Nanobody mutations at the surface of a Lachnospira acetyltransferase

The target is [ribosomal protein bS18]-alanine N-acetyltransferase from Lachnospira, or possibly one domain of it: MNNIDIDILKEEDLDEVSRIEEETFSTPWSRDSFKDTIDNDNTLYLVAYKDGEVAGYAGLWQSLDEGEITNVAIDSRFRRLGIAYKLMNILEEKGHERGINAFFLEVRESNDKAIKLYEKLGFKHLGKRKNFYEKPREDALIMSKIINNDNN

The starting binder is a nanobody: DVQLVESGGGSVQAGGSLRLSCAASGKEFIVYTIGWFRQAPGKEREGVAAGRFFSNKTYYADSVKGRFTVSLDNAENTVYLQMNSLKPEDTALYYCAAKDLGGLLGIPPEQYEYWGQGTQVTVSS

The predicted pose of the binder on its target:
């Protein structure tokens, strides 16, 4: 993947990240919610740039050694370039460096592309929560990945 | 709708063992944080143990560490509280409760959203 840069979410990214969020999710985070992650040591949010343009983002909330992945989105103009896969790998790497050993996420049960991506990244189906999503109402598939479960 | 149902309570002599069960319909325990709580007559409800089973994490009140074990049988969607070396002070109505994943693993009752009706444990001297 050429000319893809990934870095920590910064204040100058907020307008574009918010636009992508509103275009991607039926219950989007607010701009202020993304801004609040910049100053929060319990979060890790990354932005991908393609040729200097915001192309996507991914982030998590950390509670000790666990990470809840909350937002993963790619701008429709930049799909099919492997950006989500690269974002998620770097998110997991940086999360692990901060002490995270268990990741989990929620995803619409109908979102086959995201589910296949998470499976390729080594996430496993854990269970589901009925009627978790709105607009439309839909079950969530809960997926998780454990990195240091055995500790050798 | 979702109901949590505890069972397995009863009377036992001090030093004995009991195993409590918590079952549910409509919720898969593996995707929740599960807590066990107890309330003795005239006392406030207190946390006993909690489990976050996808990551193999458990938390115990100091008063029960080494004696109580929380576990999940995911195939049966049943959470257990194994109680060994029981003492008269363990006499109480025991509840299971659930909350969403995330946050710190702990036993503050106010963080738990779904509750069962309880099962009585009586430990005689």
């Amino acid at each position: 993947m050429n000319n893809i840069d990934i870095d920590i979410l910064k204040e100058e990214d907020l307008d574009e990240v918010s636009r992508i969020e509103e275009e991607t999710f039926s219950t989007p985070w607010s701009r202020d919610s993304f801004k609040d992650t910049i100053d929060n040591d319990n979060t890790l949010y990354l932005v991908a740039y393609k040729d200097g343009e915001v192309a996507g983002y991914a982030g998590l909330w950390q509670s000790l050694d666990e990470g809840e992945i909350t937002n993963v989105a790619i701008d429709s103009r930049f799909r099919r370039l492997g950006i989500a896969y690269k974002l998620m790998n770097i998110l997991e790497e940086k999360g692990h460096e901060r002490g995270i050993n268990a990741f989990f996420l929620e995803v619409r049960e109908s979102n086959d592309k995201a589910i296949k991506l998470y499976e390729k990244l080594g996430f496993k189906h854990l269970g589901k929560r009925k009627n978790f999503y709105e607009k439309p109402r839909e079950d969530a598939l809960i997926m998780s990945k454990i990195i240091n479960n055995d500790n050798n | 709708d979702v109901q949590l149902v505890e069972s397995g309570g009863g009377s036992v002599q001090a030093g004995g063992s009991l195993r409590l069960s918590c079952a549910a319909s409509g919720k898969e325990f593996i995707v929740y944080t599960i807590g066990w709580f107890r309330q003795a007559p005239g006392k406030e409800r207190e946390g006993v143990a909690a489990g976050r089973f996808f990551s193999n994490k458990t938390y115990y009140a100091d008063s029960v560490k080494g004696r109580f074990t929380v576990s999940l049988d995911n195939a049966e969607n049943t959470v257990y509280l194994q109680m060994n070396s029981l003492k008269p002070e363990d006499t109480a109505l025991y509840y299971c409760a659930a909350k969403d994943l995330g946050g710190l693993l702990g036993i503050p009752p106010e963080q738990y959203e779904y509750w069962g009706q309880g099962t009585q444990v009586t430990v005689s001297s």

The site covers the target's strand residues Ser63, Glu66, Glu68, Ala102 to Phe104, Leu126 to Arg129, Ile142, Ser144 and Ile146, and its loop residues Leu64, Asp65 and Lys130. Numbering is sequential along each chain and follows no antibody scheme.

All structures and effects on binding described here are computed, and none has been checked by experiment. Every mutation is in the binder, and each mutant is compared with the template, the best design up to that point.

1. Q: Arg52 in CDR2 forms a salt bridge with the target's Glu66, and Asp100 in CDR3 forms one with the target's Arg129. What does Arg52→Asp + Asp100→Glu do? A: The mutant ranks far lower and has no reliable pose. Placing an acid opposite Glu66 probably causes repulsion, although the longer side chain at 100 may share the blame.

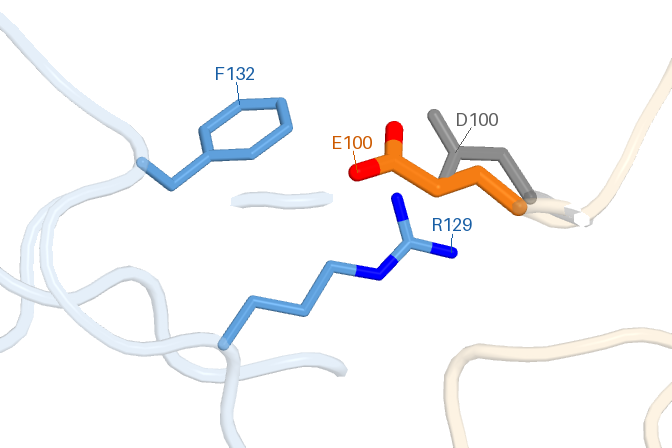
Asp100→Glu overlaid on the template's pose near target Arg129 and Phe132, with the old side chain gray, the new one orange and target residues blue. Dashes in these pictures mark polar contacts in a single prediction; the text follows the consensus of the predictions, so the two can differ.

2. Q: Glu28 in CDR1 grazes the target's Leu126, Gly127 and Lys128, while Leu104 in CDR3 rests against target Ser63 and Leu64. How does Glu28→Pro + Leu104→Val fare? A: It ranks far lower, and its placement is uncertain. Proline may distort CDR1, valine may fall short of the target, or both.

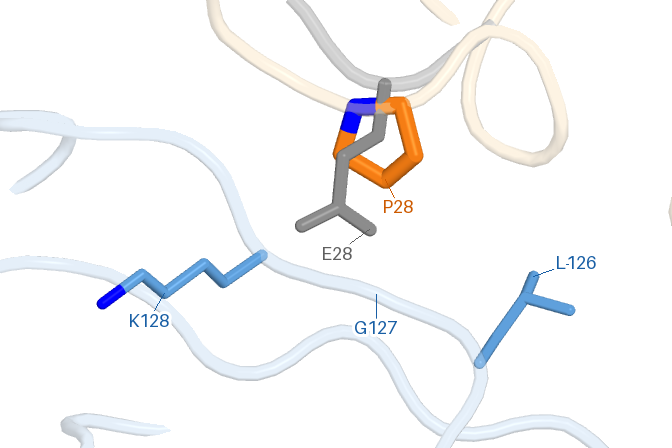
Glu28→Pro overlaid on the template's pose near target Leu126, Gly127 and Lys128.

3. Q: Arg52 pairs with the target's Glu66, and Gly102 in CDR3 lightly brushes target Glu68 and Phe104. What follows from Arg52→Tyr + Gly102→Met? A: The ranking falls steeply, with no dependable binding mode. Tyrosine lacks the charge for the salt bridge and methionine may crowd the loop, but the effects cannot be separated.

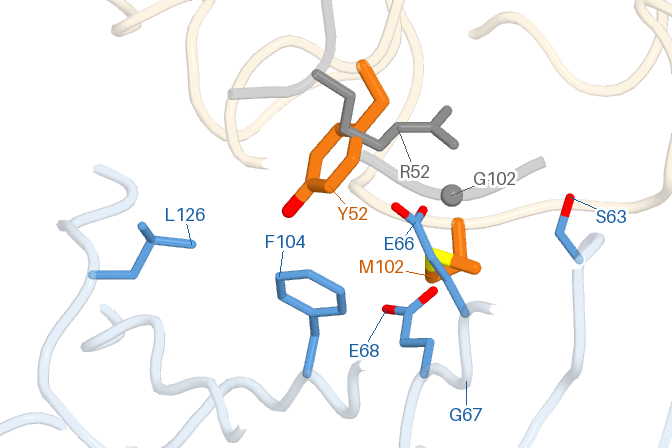
Arg52→Tyr + Gly102→Met with target residues including Glu66, Glu68 and Phe104.

4. Q: Val31 in CDR1 nestles against the target's Leu126, Gly127 and Ile142 and has a backbone hydrogen bond to target Arg129. Lys57 in CDR2 pairs with target Asp65. Where does Val31→Tyr + Lys57→Phe rank? A: Far lower, with no trustworthy pose. Tyrosine may be too bulky for valine's niche, and phenylalanine cannot form a salt bridge; either could be responsible.

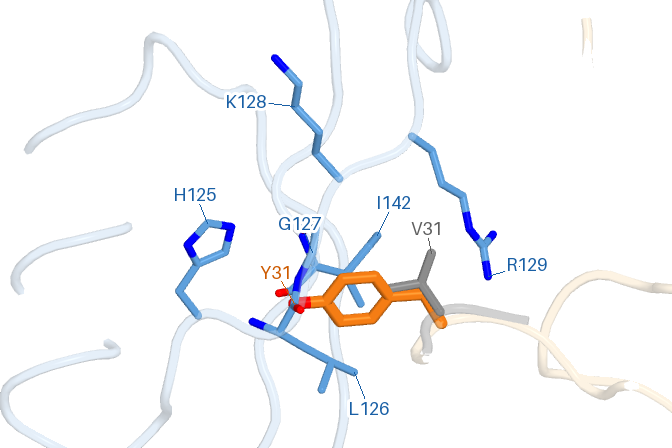
Val31→Tyr overlaid on the template's pose near target Leu126, Gly127, Arg129 and Ile142.

5. Q: Phe54 in CDR2 lies on the target's Phe104, Leu126, Ser144 and Ile146. What is the effect of Phe54→Ile? A: The mutant ranks far lower and cannot be placed with confidence. Isoleucine is also hydrophobic, so this patch probably calls for the breadth of an aromatic ring.

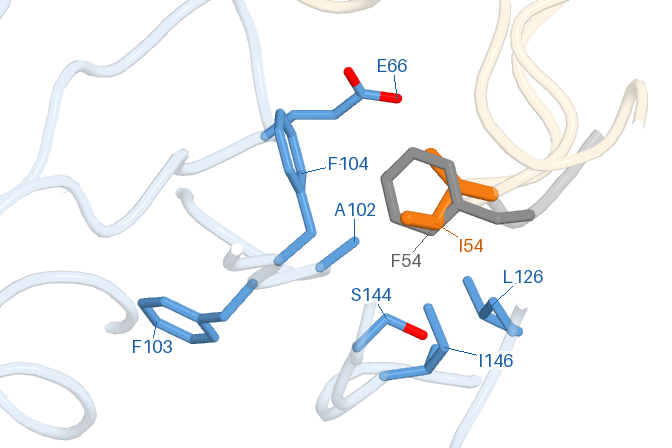
Phe54→Ile with target residues including Phe104, Leu126, Ser144 and Ile146.

6. Q: Leu101 in CDR3 leans on the target's Phe104. How does Leu101→Phe compare? A: It ranks far lower, and the pose becomes doubtful. The larger, stiffer ring may not fit where leucine does.

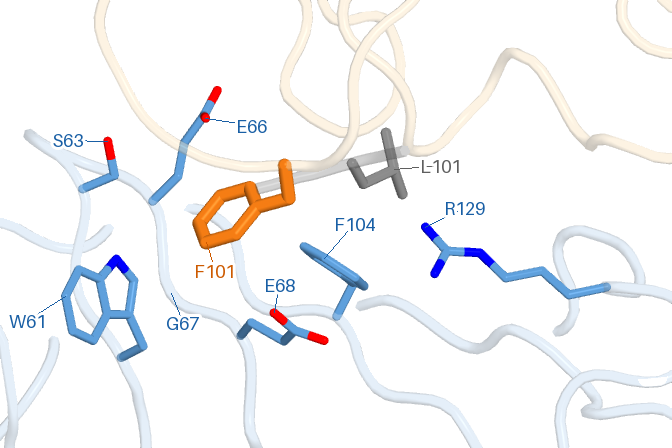
Leu101→Phe with target residues including Glu66, Glu68 and Phe104.

7. Q: Tyr32 in CDR1 makes only glancing contact with the target's Arg129. What happens with Tyr32→Phe? A: The mutant ranks far lower, without a convincing pose. Only a hydroxyl is removed, which suggests that this group matters, though so light a contact does not explain the size of the drop.

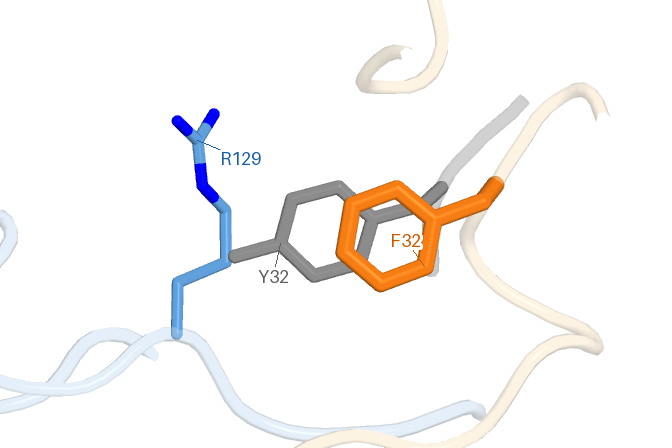
Tyr32→Phe beside target Arg129.

8. Q: Lys27 in CDR1 has no consistent contact with the target. What does Lys27→Gln do? A: It ranks higher and becomes the template. Gln27 lies against the target's Lys130 and hydrogen bonds to its backbone, while binder Asp100 loses its packing against target Arg129 but keeps the salt bridge. A neutral amide probably suits this basic stretch better than another positive charge.

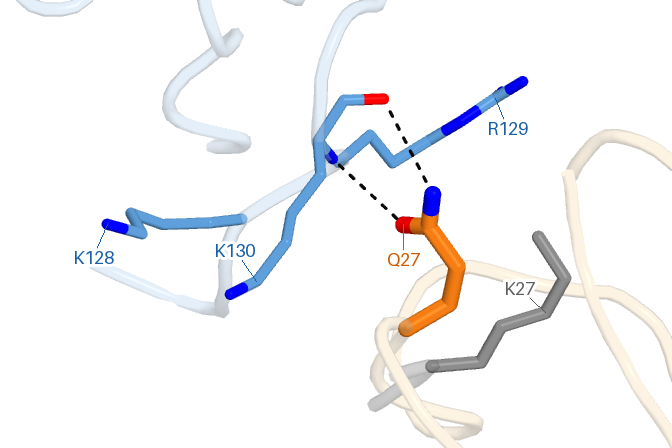
Lys27→Gln with target Lys128, Arg129 and Lys130.

9. Q: With Gln27 in place, how does Leu101→Phe fare, again replacing the leucine that meets the target's Phe104? A: Once more the mutant ranks far lower and has no reliable pose. The repeat supports the idea that room here is limited.

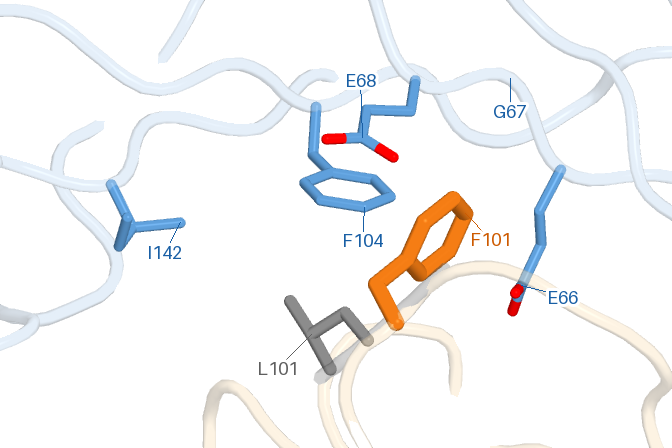
Leu101→Phe with target residues including Glu68, Phe104 and Ile142.

10. Q: Asp100 holds its salt bridge to the target's Arg129. What comes of Asp100→Lys? A: The result ranks far lower. Lys100 still touches Arg129, but the bridge is gone, and binder Leu104 loses contact with target Ser63. Replacing an attraction with a pair of like charges is the likely cause.

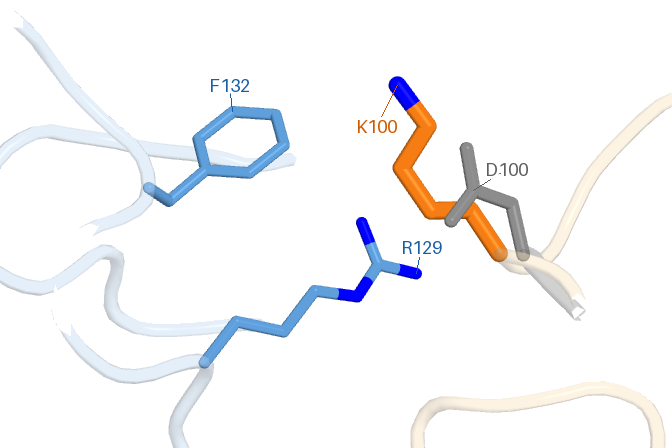
Asp100→Lys with target Arg129 and Phe132.

11. Q: Ser55 in CDR2 hydrogen bonds to the target's Glu66. Where does Ser55→Val rank? A: Higher, so it is carried forward. Val55 only skims target Glu66 and Ala102, and binder Phe54 loses contact with target Ile146, but binder Lys57 gains a salt bridge to Glu66. That charge pair may be worth more than the serine's hydrogen bond.

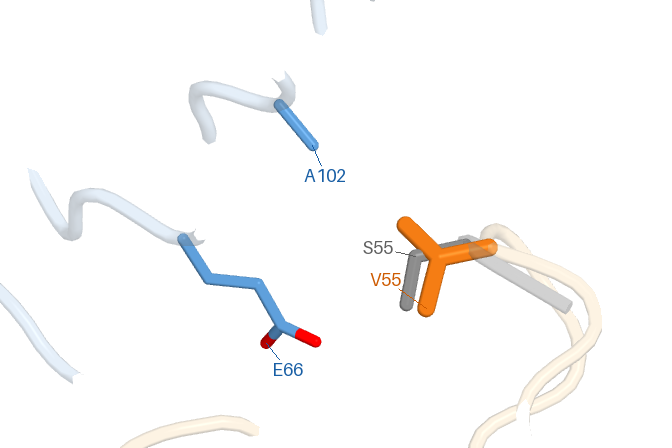
Ser55→Val with target Glu66 and Ala102.

12. Q: Neither Phe29 in CDR1 nor Pro108 in CDR3 touches the target consistently. What is the effect of Phe29→Leu + Pro108→Asp? A: The mutant ranks higher, and both mutations join the template. Neither new residue makes steady contact, yet binder Gln27 now rests against target Arg129 and binder Tyr32 hydrogen bonds to it. The loops may settle differently, but neither mutation can be credited alone.

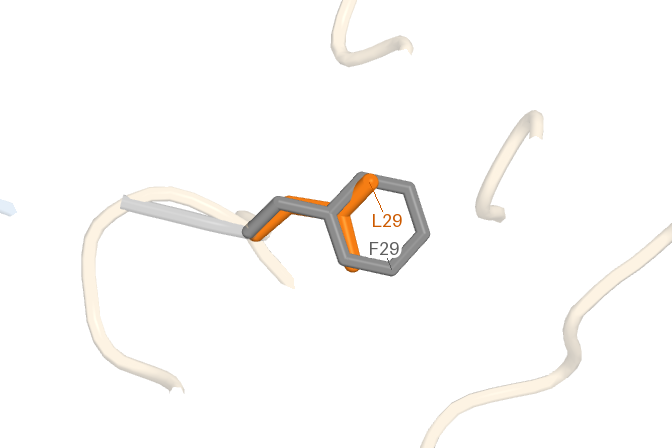
Phe29→Leu, with no target residue near enough to be drawn.

13. Q: Tyr32 now lies against the target's Arg129 and hydrogen bonds to it. How does Tyr32→Gln compare? A: It ranks lower. Gln32 keeps only a faint contact with Arg129. Taken with the phenylalanine result, this suggests that the position uses both the ring and its hydroxyl.

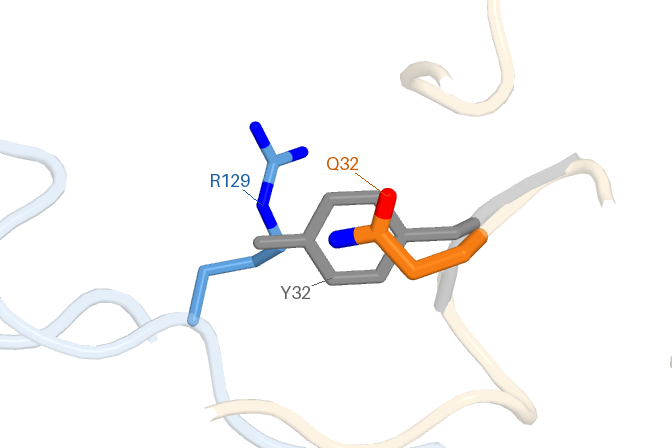
Tyr32→Gln beside target Arg129.

14. Q: Lys57 forms salt bridges with the target's Asp65 and Glu66. What does Lys57→Arg do? A: The mutant ranks lower. Arg57 keeps the bridge to Asp65 but loses the one to Glu66. The charge is unchanged, so lysine's compact tip probably fits this pair of acids better.

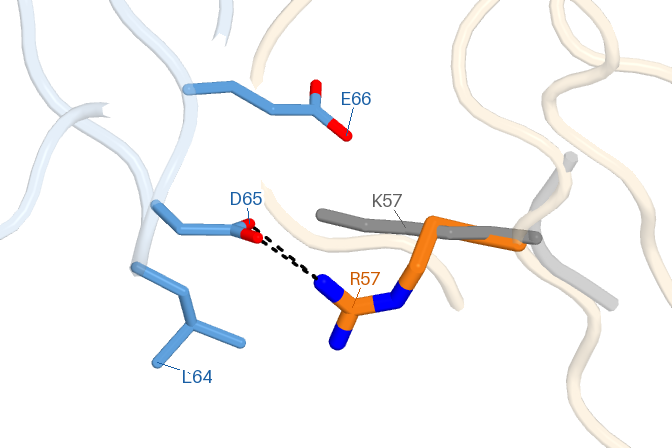
Lys57→Arg with target Leu64, Asp65 and Glu66.

15. Q: Ile30 in CDR1 sits against the target's Leu126. What follows from Ile30→Val? A: The ranking is essentially level, and the template keeps isoleucine. Val30 still reaches Leu126, so the extra carbon seems to add little.

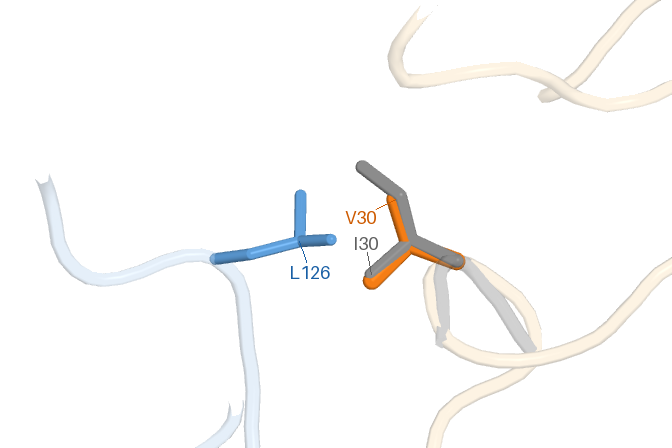
Ile30→Val beside target Leu126.

16. Q: Phe54 now covers the target's Phe104, Leu126 and Ser144. How does Phe54→Ser fare? A: It ranks far lower, with its position on the target unresolved. Like isoleucine, serine lacks the broad ring, and it probably leaves this largely nonpolar patch uncovered.

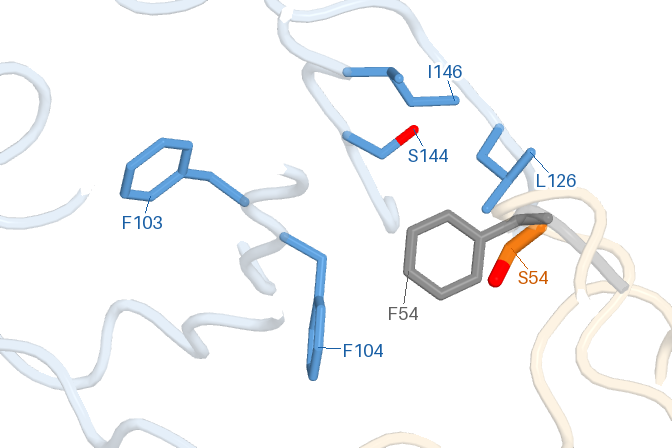
Phe54→Ser with target residues including Phe104, Leu126 and Ser144.

17. Q: Gln27 contacts the target's Arg129 and Lys130 and hydrogen bonds to the Lys130 backbone. Glu28 touches target Gly127 and hydrogen bonds to the backbone of target Lys128. What happens with Gln27→Lys + Glu28→Asp? A: The mutant ranks lower. Asp28 preserves glutamate's contacts, whereas Lys27 touches Lys130 but loses the hydrogen bond and the Arg129 contact. This points to position 27, in line with mutant 8, although Asp28 may contribute.

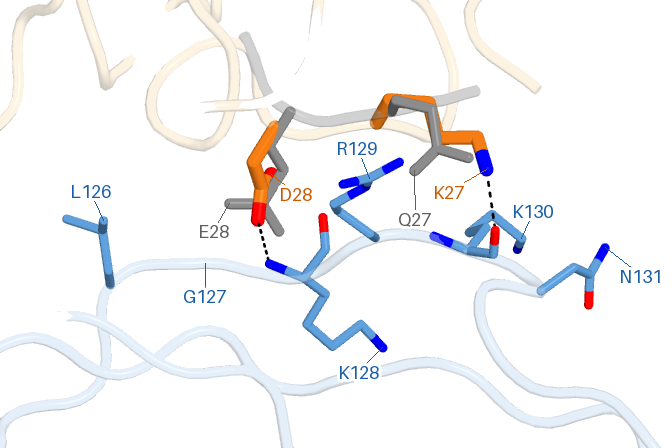
Gln27→Lys + Glu28→Asp with target residues including Gly127, Lys128, Arg129 and Lys130.

The best design is mutant 12, which carries Lys27→Gln + Phe29→Leu + Ser55→Val + Pro108→Asp. It ranks far higher than the starting nanobody, and its interface is predicted with confidence.

Its sequence is: DVQLVESGGGSVQAGGSLRLSCAASGQELIVYTIGWFRQAPGKEREGVAAGRFFVNKTYYADSVKGRFTVSLDNAENTVYLQMNSLKPEDTALYYCAAKDLGGLLGIDPEQYEYWGQGTQVTVSS

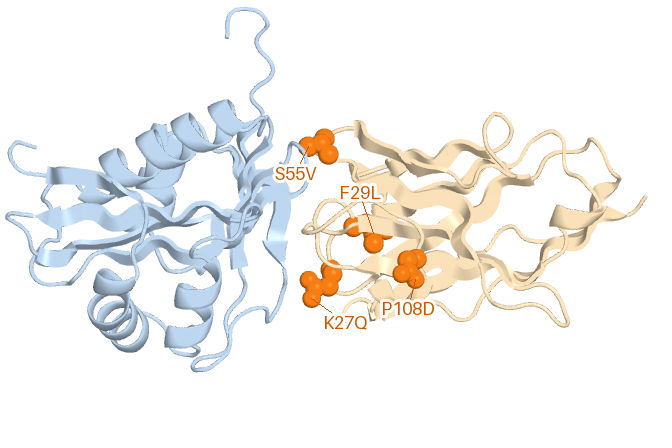
The final complex, with the target pale blue, the binder pale orange and the side chains that differ from the start as orange spheres.

What does this target want from a binder? Over its Phe104 and Leu126, the predictions favor an aromatic Phe54 and a leucine at 101, with isoleucine or valine at binder position 30. The binder's Val31 and Leu104 also make nonpolar contacts, though they were changed only alongside other residues.

At the target's acidic Asp65 and Glu66, the predictions favor positive charge: Lys57, which reaches both in the designs with Val55, and probably Arg52. Along the target's basic Lys128 to Lys130, they favor neutral or acidic partners: Gln27 and Glu28 bonding to the backbone, and Tyr32 and Asp100 engaging Arg129.

The models argue against lysine at binder positions 27 and 100, losing the ring at 54 and adding one at 101. Even conservative swaps, such as phenylalanine at 32 or arginine at 57, are predicted to weaken binding.